Researcher: The target is a PEGA domain-containing protein from unclassified Candidatus Rokubacteria, possibly just one domain of it: MAGYLRVVLRDAAGLDVPGGRILLDGDDHGATPDTIEATLGDHRLAVTCLDRTVEPESRHVYVVACRPENAPVKRFTAA

The starting binder is an antibody Fv: VH: EVQLQQSGPELVKPGASVKMSCKASGYTLNVNFDHWVKQKPGQGLEWIGYIVTRSGDTKYNEKFKGKATLTSDKSSSTAYMELSSLTSEDSAVYYCARFTPESYWGQGTLVTVSA VL: DIVMTQSPATLSVTPGDRVSLSCRASQSVFKRLHWYRQKSHESPRLLIKYVSELMSGIPSRFSGSGSGSDFTLSINSVEPEDVGVYYCQNRVGQTRTFGSGTKLEIK

Computed backbone of the complex, before any changes:
Amino acid sequence: MAGYLRVVLRDAAGLDVPGGRILLDGDDHGATPDTIEATLGDHRLAVTCLDRTVEPESRHVYVVACRPENAPVKRFTAA
Amino acid sequence: EVQLQQSGPELVKPGASVKMSCKASGYTLNVNFDHWVKQKPGQGLEWIGYIVTRSGDTKYNEKFKGKATLTSDKSSSTAYMELSSLTSEDSAVYYCARFTPESYWGQGTLVTVSA
Amino acid sequence: DIVMTQSPATLSVTPGDRVSLSCRASQSVFKRLHWYRQKSHESPRLLIKYVSELMSGIPSRFSGSGSGSDFTLSINSVEPEDVGVYYCQNRVGQTRTFGSGTKLEIK
Repeated sequence: MAGYLRVVLRDAAGLDVPGGRILLDGDDHGATPDTIEATLGDHRLAVTCLDRTVEPESRHVYVVACRPENAPVKRFTAA
Repeated sequence: EVQLQQSGPELVKPGASVKMSCKASGYTLNVNFDHWVKQKPGQGLEWIGYIVTRSGDTKYNEKFKGKATLTSDKSSSTAYMELSSLTSEDSAVYYCARFTPESYWGQGTLVTVSA
Repeated sequence: DIVMTQSPATLSVTPGDRVSLSCRASQSVFKRLHWYRQKSHESPRLLIKYVSELMSGIPSRFSGSGSGSDFTLSINSVEPEDVGVYYCQNRVGQTRTFGSGTKLEIK
């Protein structure tokens, strides 16, 4: 059974920020927002965004099996 | 365009340590994973680990724990790898690389361990 | 860890031949499979990303196919400049394992 993460990039006001790219263990997994498939266990998750500061720089996440619709949400903030 | 410039070749004695560098220049992202790869003469590519340049977070191939130590200097966009307790098995070309968004490789640092 | 197995180890061909290089993963890497070529005394060069996406500047005679755990790099008509060692790389999980390589030689 596979694991999933929902990854979002928002500004301080809570609005979605365009141009975010998802990095899972440094590999590009597409644009935010999205639900991505991940292998079970430990991962390092980050979001890149051109010309923006993104916090946190990265997150350690532990992936457990779930359905895509139940993916934990991981929020990043663009400044 | 990202460029990765590595330090020059090293001739070292068994039992010593060596520290090499990889300096990034050009366009970079807010987060960078700097990978290190070993290639012994005439052999394949062996992944050593990565360091996230700004935070210093690392991940190592278990084979290289205790052999390789990855560090970084965020102010100069430079990653470092130190190899300890050198033996002839450590004689290789060592590459730094970024695999995001595409692939950028340094020119390699040749390490020769000779008595 | 995901083990990447490449075959054949060496492939000796005549210019103009169509060739296929195999890469098999020990478990699914989905489409997170990339191909590199390394020429003598050079750093590896990315040829194909995500199984089949040809990088800018790479001749159209190169192509990639496959999914899951079984992948192929094809060269429609080999040129002498294609000599080198070809590596597949998985980018799933926390490690970045490479295949053992296929050496392409011209007879």

Where does it sit?

Modeller: Numbering runs sequentially along each chain, and residues without a VH or VL label are the target's. CDR-H1 lies across Leu23, Asp25, Gly26 and part of the Arg44–Glu57 stretch. CDR-H2 forms salt bridges with Arg44 and Glu57, while VL mainly meets Asp25, Asp27, Asp28 and His29. All structures and binding outcomes here are computed, not measured.

Researcher: Does the VH p.Val52Ala candidate hold the target more tightly?

Modeller: Seemingly not; its predicted grip loosens sharply. VH Val52, in CDR-H2, only grazes Arg44 and Glu57, and alanine grazes just Glu57. The pose shifts, costing CDR-H1 packing on Thr48 and Asp25, and the VL Tyr50 hydrogen bond to Asp28. Valine's bulk may support the surrounding loops.

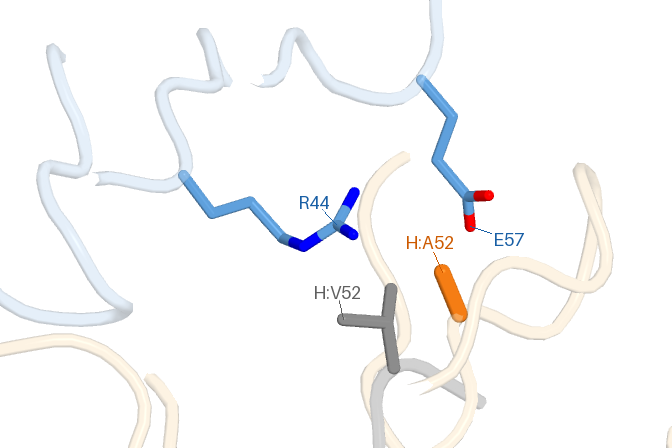
VH p.Val52Ala near Arg44 and Glu57, with the old side chain gray, the new one orange and target residues blue. Only one of the repeated predictions is pictured each time, with dashes for its possible hydrogen bonds; the description keeps to bonds found in a majority of the models.

Researcher: Does VH p.Phe33Tyr make the association less stable?

Modeller: Yes, it is predicted to. VH Phe33, in CDR-H1, packs against Leu23, Asp25, Gly26 and Arg44. Tyrosine keeps the first three but loses Arg44, suggesting that the added hydroxyl fits poorly.

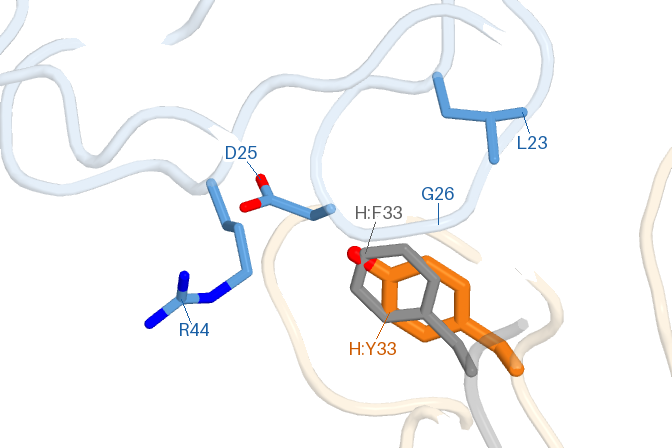
VH p.Phe33Tyr with Leu23, Asp25, Gly26 and Arg44.

Researcher: Is VH p.Arg54Ser a stronger binder than the running best?

Modeller: No, it is predicted to be equivalent. In CDR-H2, a salt bridge and packing with Glu57 give way to a hydrogen bond, and VH Val31 leaves Ala46. A neutral partner apparently suffices for Glu57, but the change is not kept.

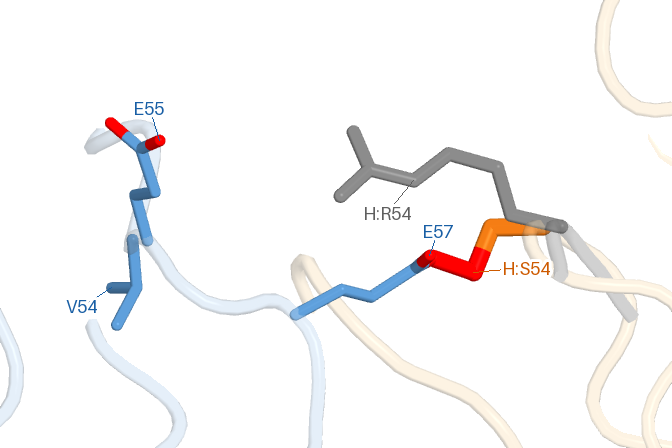
VH p.Arg54Ser with Val54, Glu55 and Glu57.

Researcher: Does VL p.Gln94Thr improve complementarity?

Modeller: Yes, predicted binding improves. In CDR-L3, glutamine packs on Asp25 and His43 and hydrogen-bonds to the Asp42 backbone; threonine keeps only Asp25. However, VH Tyr50 now packs against and hydrogen-bonds to Asp25, and VL Arg96 bonds to the Leu24 backbone. The shorter side chain may let its neighbours settle closer. This becomes the running best.

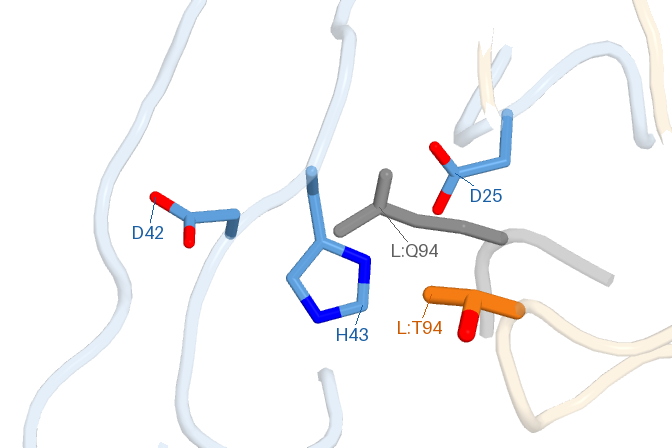
VL p.Gln94Thr with Asp25, Asp42 and His43.

Researcher: If we make VL p.Phe30Leu, do we lose affinity?

Modeller: Yes, predicted affinity falls. VL Phe30, in CDR-L1, rests against Glu37, which leucine hardly reaches. The broad ring probably covers that surface better.

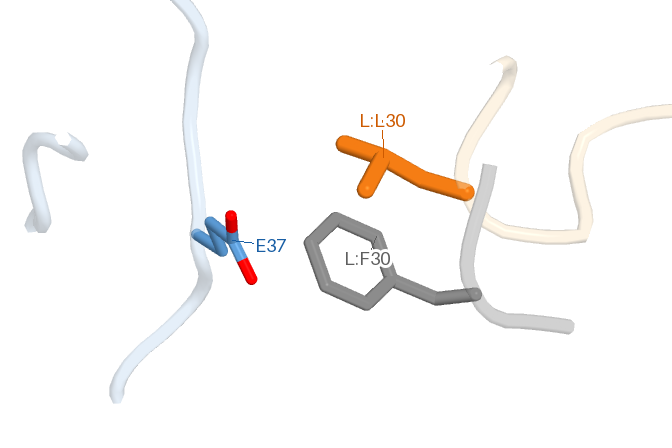
VL p.Phe30Leu beside Glu37.

Researcher: Does VL p.Tyr50Val hold on more tightly?

Modeller: Seemingly not; the modelled grip loosens. This CDR-L2 tyrosine hydrogen-bonds to the Asp28 backbone. Valine, short and without a hydroxyl, makes no lasting contact.

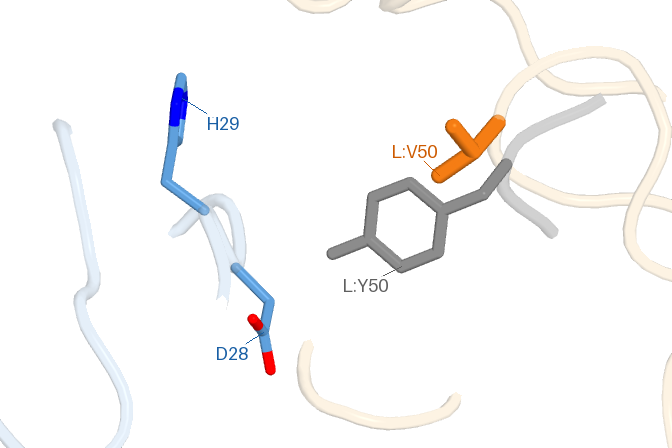
VL p.Tyr50Val near Asp28 and His29.

Researcher: Does VL p.Gly93Gln destabilize the association?

Modeller: No, predicted stability is about the same. The CDR-L3 glycine only brushes Thr39, and glutamine finds no consistent partner. The running best stands.

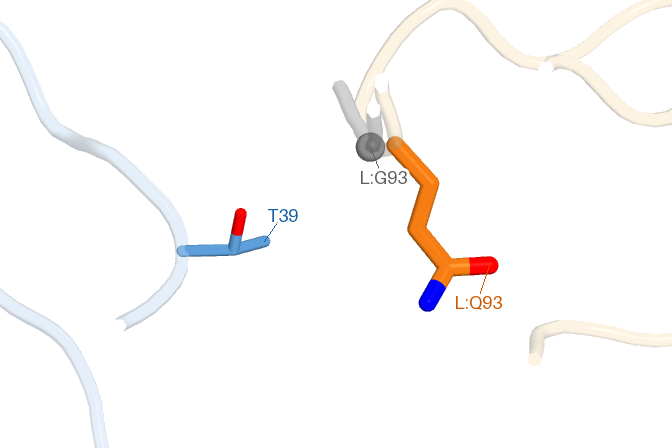
VL p.Gly93Gln near Thr39.

Researcher: Is VH p.Pro101Asn stronger than the running best?

Modeller: Yes, it is predicted to be far stronger. The CDR-H3 proline has no stable target contact, whereas asparagine packs against Arg21 and Asp28. VH His35 gains packing and a backbone hydrogen bond at Gly26, and VH Leu29 reaches Leu50. The costs are VH Thr100's packing on Leu23 and two hydrogen bonds, VH Tyr50 to Asp25 and VL Arg32 to Asp28. A polar side chain plausibly suits this charged patch, and removing proline may free the loop. This is the new running best.

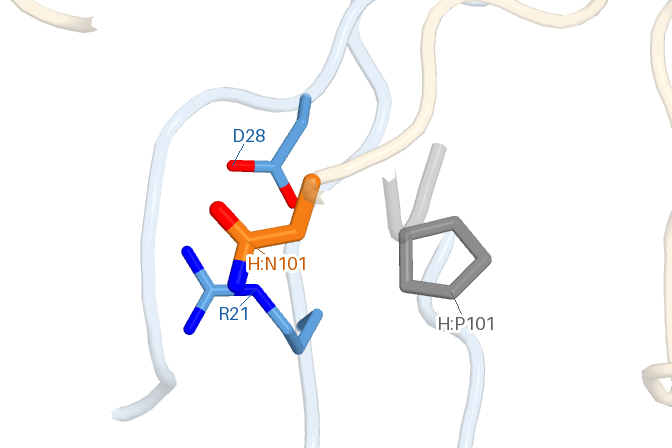
VH p.Pro101Asn with Arg21 and Asp28, the old binder laid onto the new pose.

Researcher: Does VH p.Ser55His improve complementarity?

Modeller: No, predicted binding worsens. Histidine packs on Glu57, which the CDR-H2 serine only skims, and VH Asn101 gains a hydrogen bond to Arg21, while VH Val31 loses Ala46. These contacts don't clearly explain the decline.

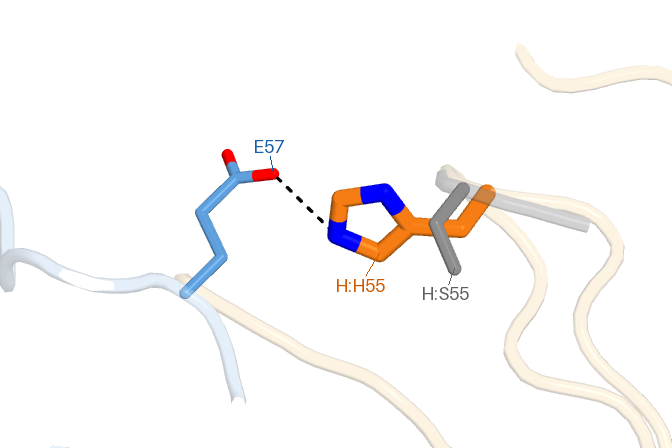
VH p.Ser55His beside Glu57.

Researcher: Do we lose affinity with VH p.Val52Pro?

Modeller: Yes, computed affinity falls. Proline grazes Arg44 and Glu57 as valine does, but CDR-H1 rearranges. VH Asn30 loses its hydrogen bonds to the Val47 and Cys49 backbones and trades Thr48 for Thr53, while VH Val31 takes up Thr48. As with alanine, the damage seems indirect.

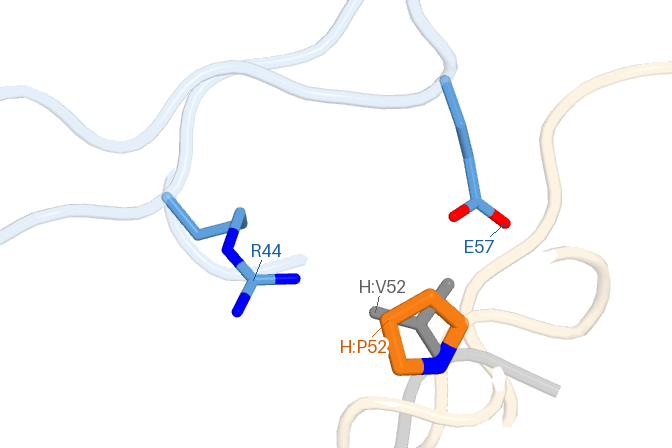
VH p.Val52Pro near Arg44 and Glu57.

Researcher: Does VH p.Tyr50Phe tighten the hold?

Modeller: Seemingly not; the predicted hold is much looser. This CDR-H2 tyrosine packs on Asp25, whereas phenylalanine packs on Arg44. VH Asp57 gains a hydrogen bond to His60, but VH Asn30 loses Thr48, VL Arg32 its Glu37 salt bridge, and VL Tyr50 its His29 bond. The hydroxyl may help position the ring, even though it no longer bonds to Asp25 in the running best.

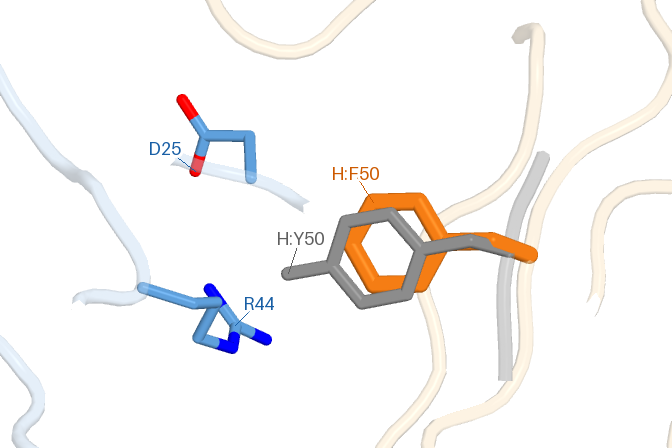
VH p.Tyr50Phe with Asp25 and Arg44.

Researcher: Does VH p.Tyr50Arg make the association less stable?

Modeller: Yes, much less stable in the prediction. Arginine gives up Asp25 and only brushes Arg44, a like charge. Contacts appear elsewhere, including a salt bridge from VL Arg91 to Asp27, but VH Leu29 loses Leu50, VH Phe33 loses Ala46, and VH His35 loses its Gly26 bond. Both replacements suggest that this spot needs a ring and hydroxyl together.

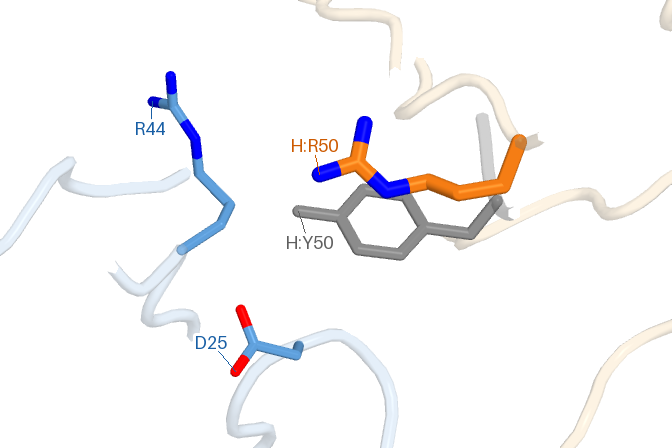
VH p.Tyr50Arg with Asp25 and Arg44.

Researcher: Is VL p.Tyr50Lys stronger than the running best?

Modeller: No, it is predicted to be far weaker. The tyrosine now hydrogen-bonds to the backbones of Asp28, His29 and Gly30, and to the Asp28 side chain. Lysine scarcely meets Asp28. VL Arg32 and VL Arg91 gain salt bridges to Asp27, but the same VH contacts with Leu50, Ala46 and Gly26 disappear. Like valine, lysine apparently cannot replace a hydroxyl held on a rigid ring.

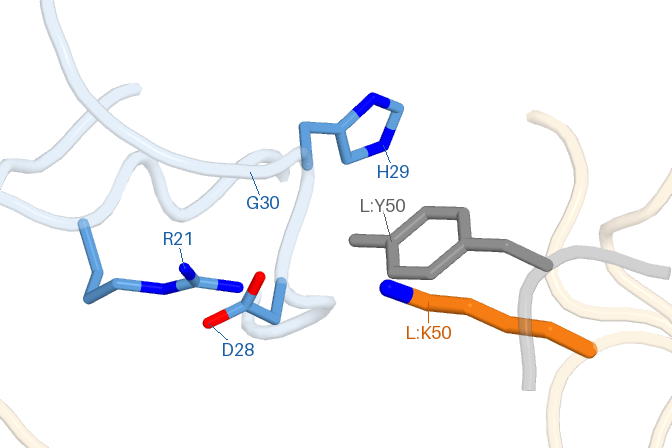
VL p.Tyr50Lys with Arg21, Asp28, His29 and Gly30.

Researcher: Does VL p.Phe30Leu improve complementarity on the current background?

Modeller: No, predicted binding worsens greatly. Phenylalanine now spans Ala2 and Glu37, and leucine keeps only Glu37. VL Arg91 gains the Asp27 salt bridge, but those three VH contacts go again. The smaller side chain may unsettle the wider interface.

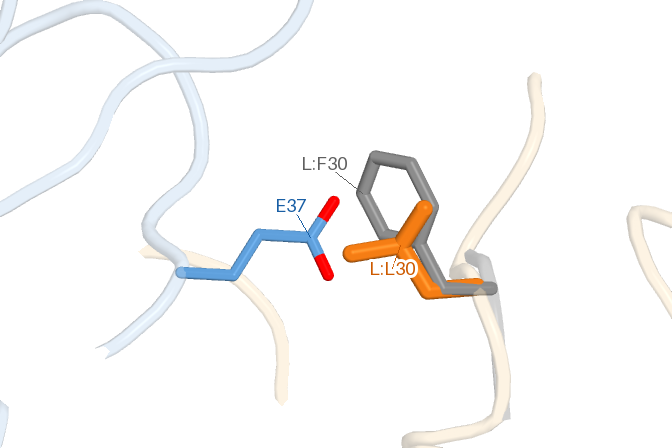
VL p.Phe30Leu beside Glu37, the old binder laid onto the new pose.

Researcher: If we make VH p.Phe33Asn, do we lose affinity?

Modeller: Yes, predicted affinity falls steeply. The ring packs against Leu23, Asp25, Gly26, Arg44 and Ala46. With asparagine, the complex cannot be placed reliably, so its contacts are unknown. A small polar group probably cannot fill the ring's place.

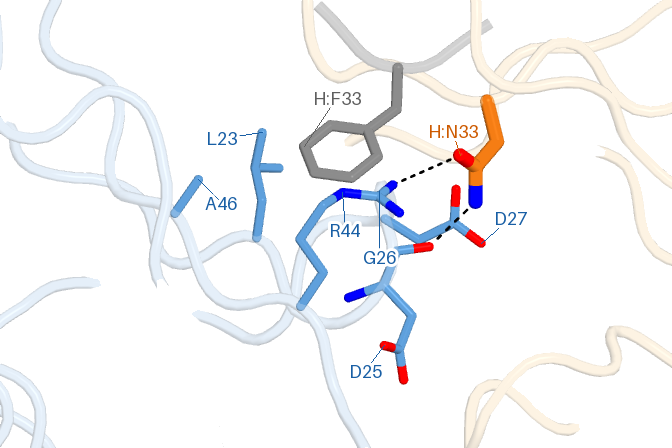
VH p.Phe33Asn with Leu23, Asp25, Gly26, Asp27, Arg44 and Ala46.

Researcher: Which design is best overall?

Modeller: The one carrying VL p.Gln94Thr/VH p.Pro101Asn, predicted to bind far better than the start through a confidently modelled interface: VH: EVQLQQSGPELVKPGASVKMSCKASGYTLNVNFDHWVKQKPGQGLEWIGYIVTRSGDTKYNEKFKGKATLTSDKSSSTAYMELSSLTSEDSAVYYCARFTNESYWGQGTLVTVSA VL: DIVMTQSPATLSVTPGDRVSLSCRASQSVFKRLHWYRQKSHESPRLLIKYVSELMSGIPSRFSGSGSGSDFTLSINSVEPEDVGVYYCQNRVGTTRTFGSGTKLEIK

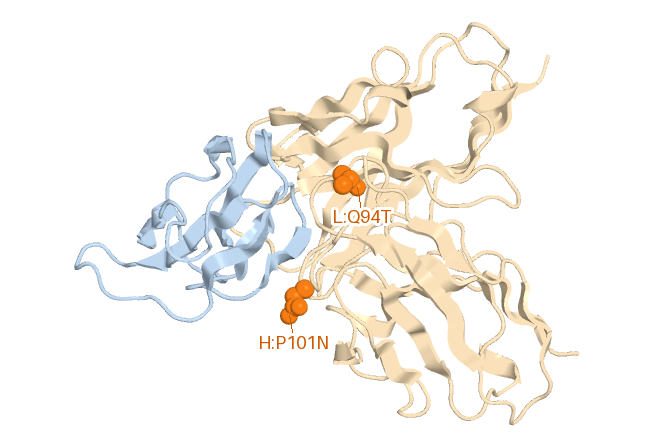
The final complex, target pale blue and binder pale orange, with side chains that differ from the start as orange spheres.

Researcher: What does this target want from a binder?

Modeller: The predictions favor aromatics at four positions: phenylalanine at VH 33 over the Leu23 patch, phenylalanine at VL 30 against Ala2 and Glu37, tyrosine at VH 50 on Asp25, and tyrosine at VL 50 bonding along Asp28–Gly30. They also favor asparagine at VH 101 beside Arg21 and Asp28, compact threonine at VL 94, and valine at VH 52, which seems to support CDR-H1's contacts. Serine at VH 54 and glutamine at VL 93 are tolerated. They argue against histidine at VH 55, shrinking the rings, adding or removing their hydroxyls, and swapping either tyrosine for a positive charge, despite the acidic residues nearby.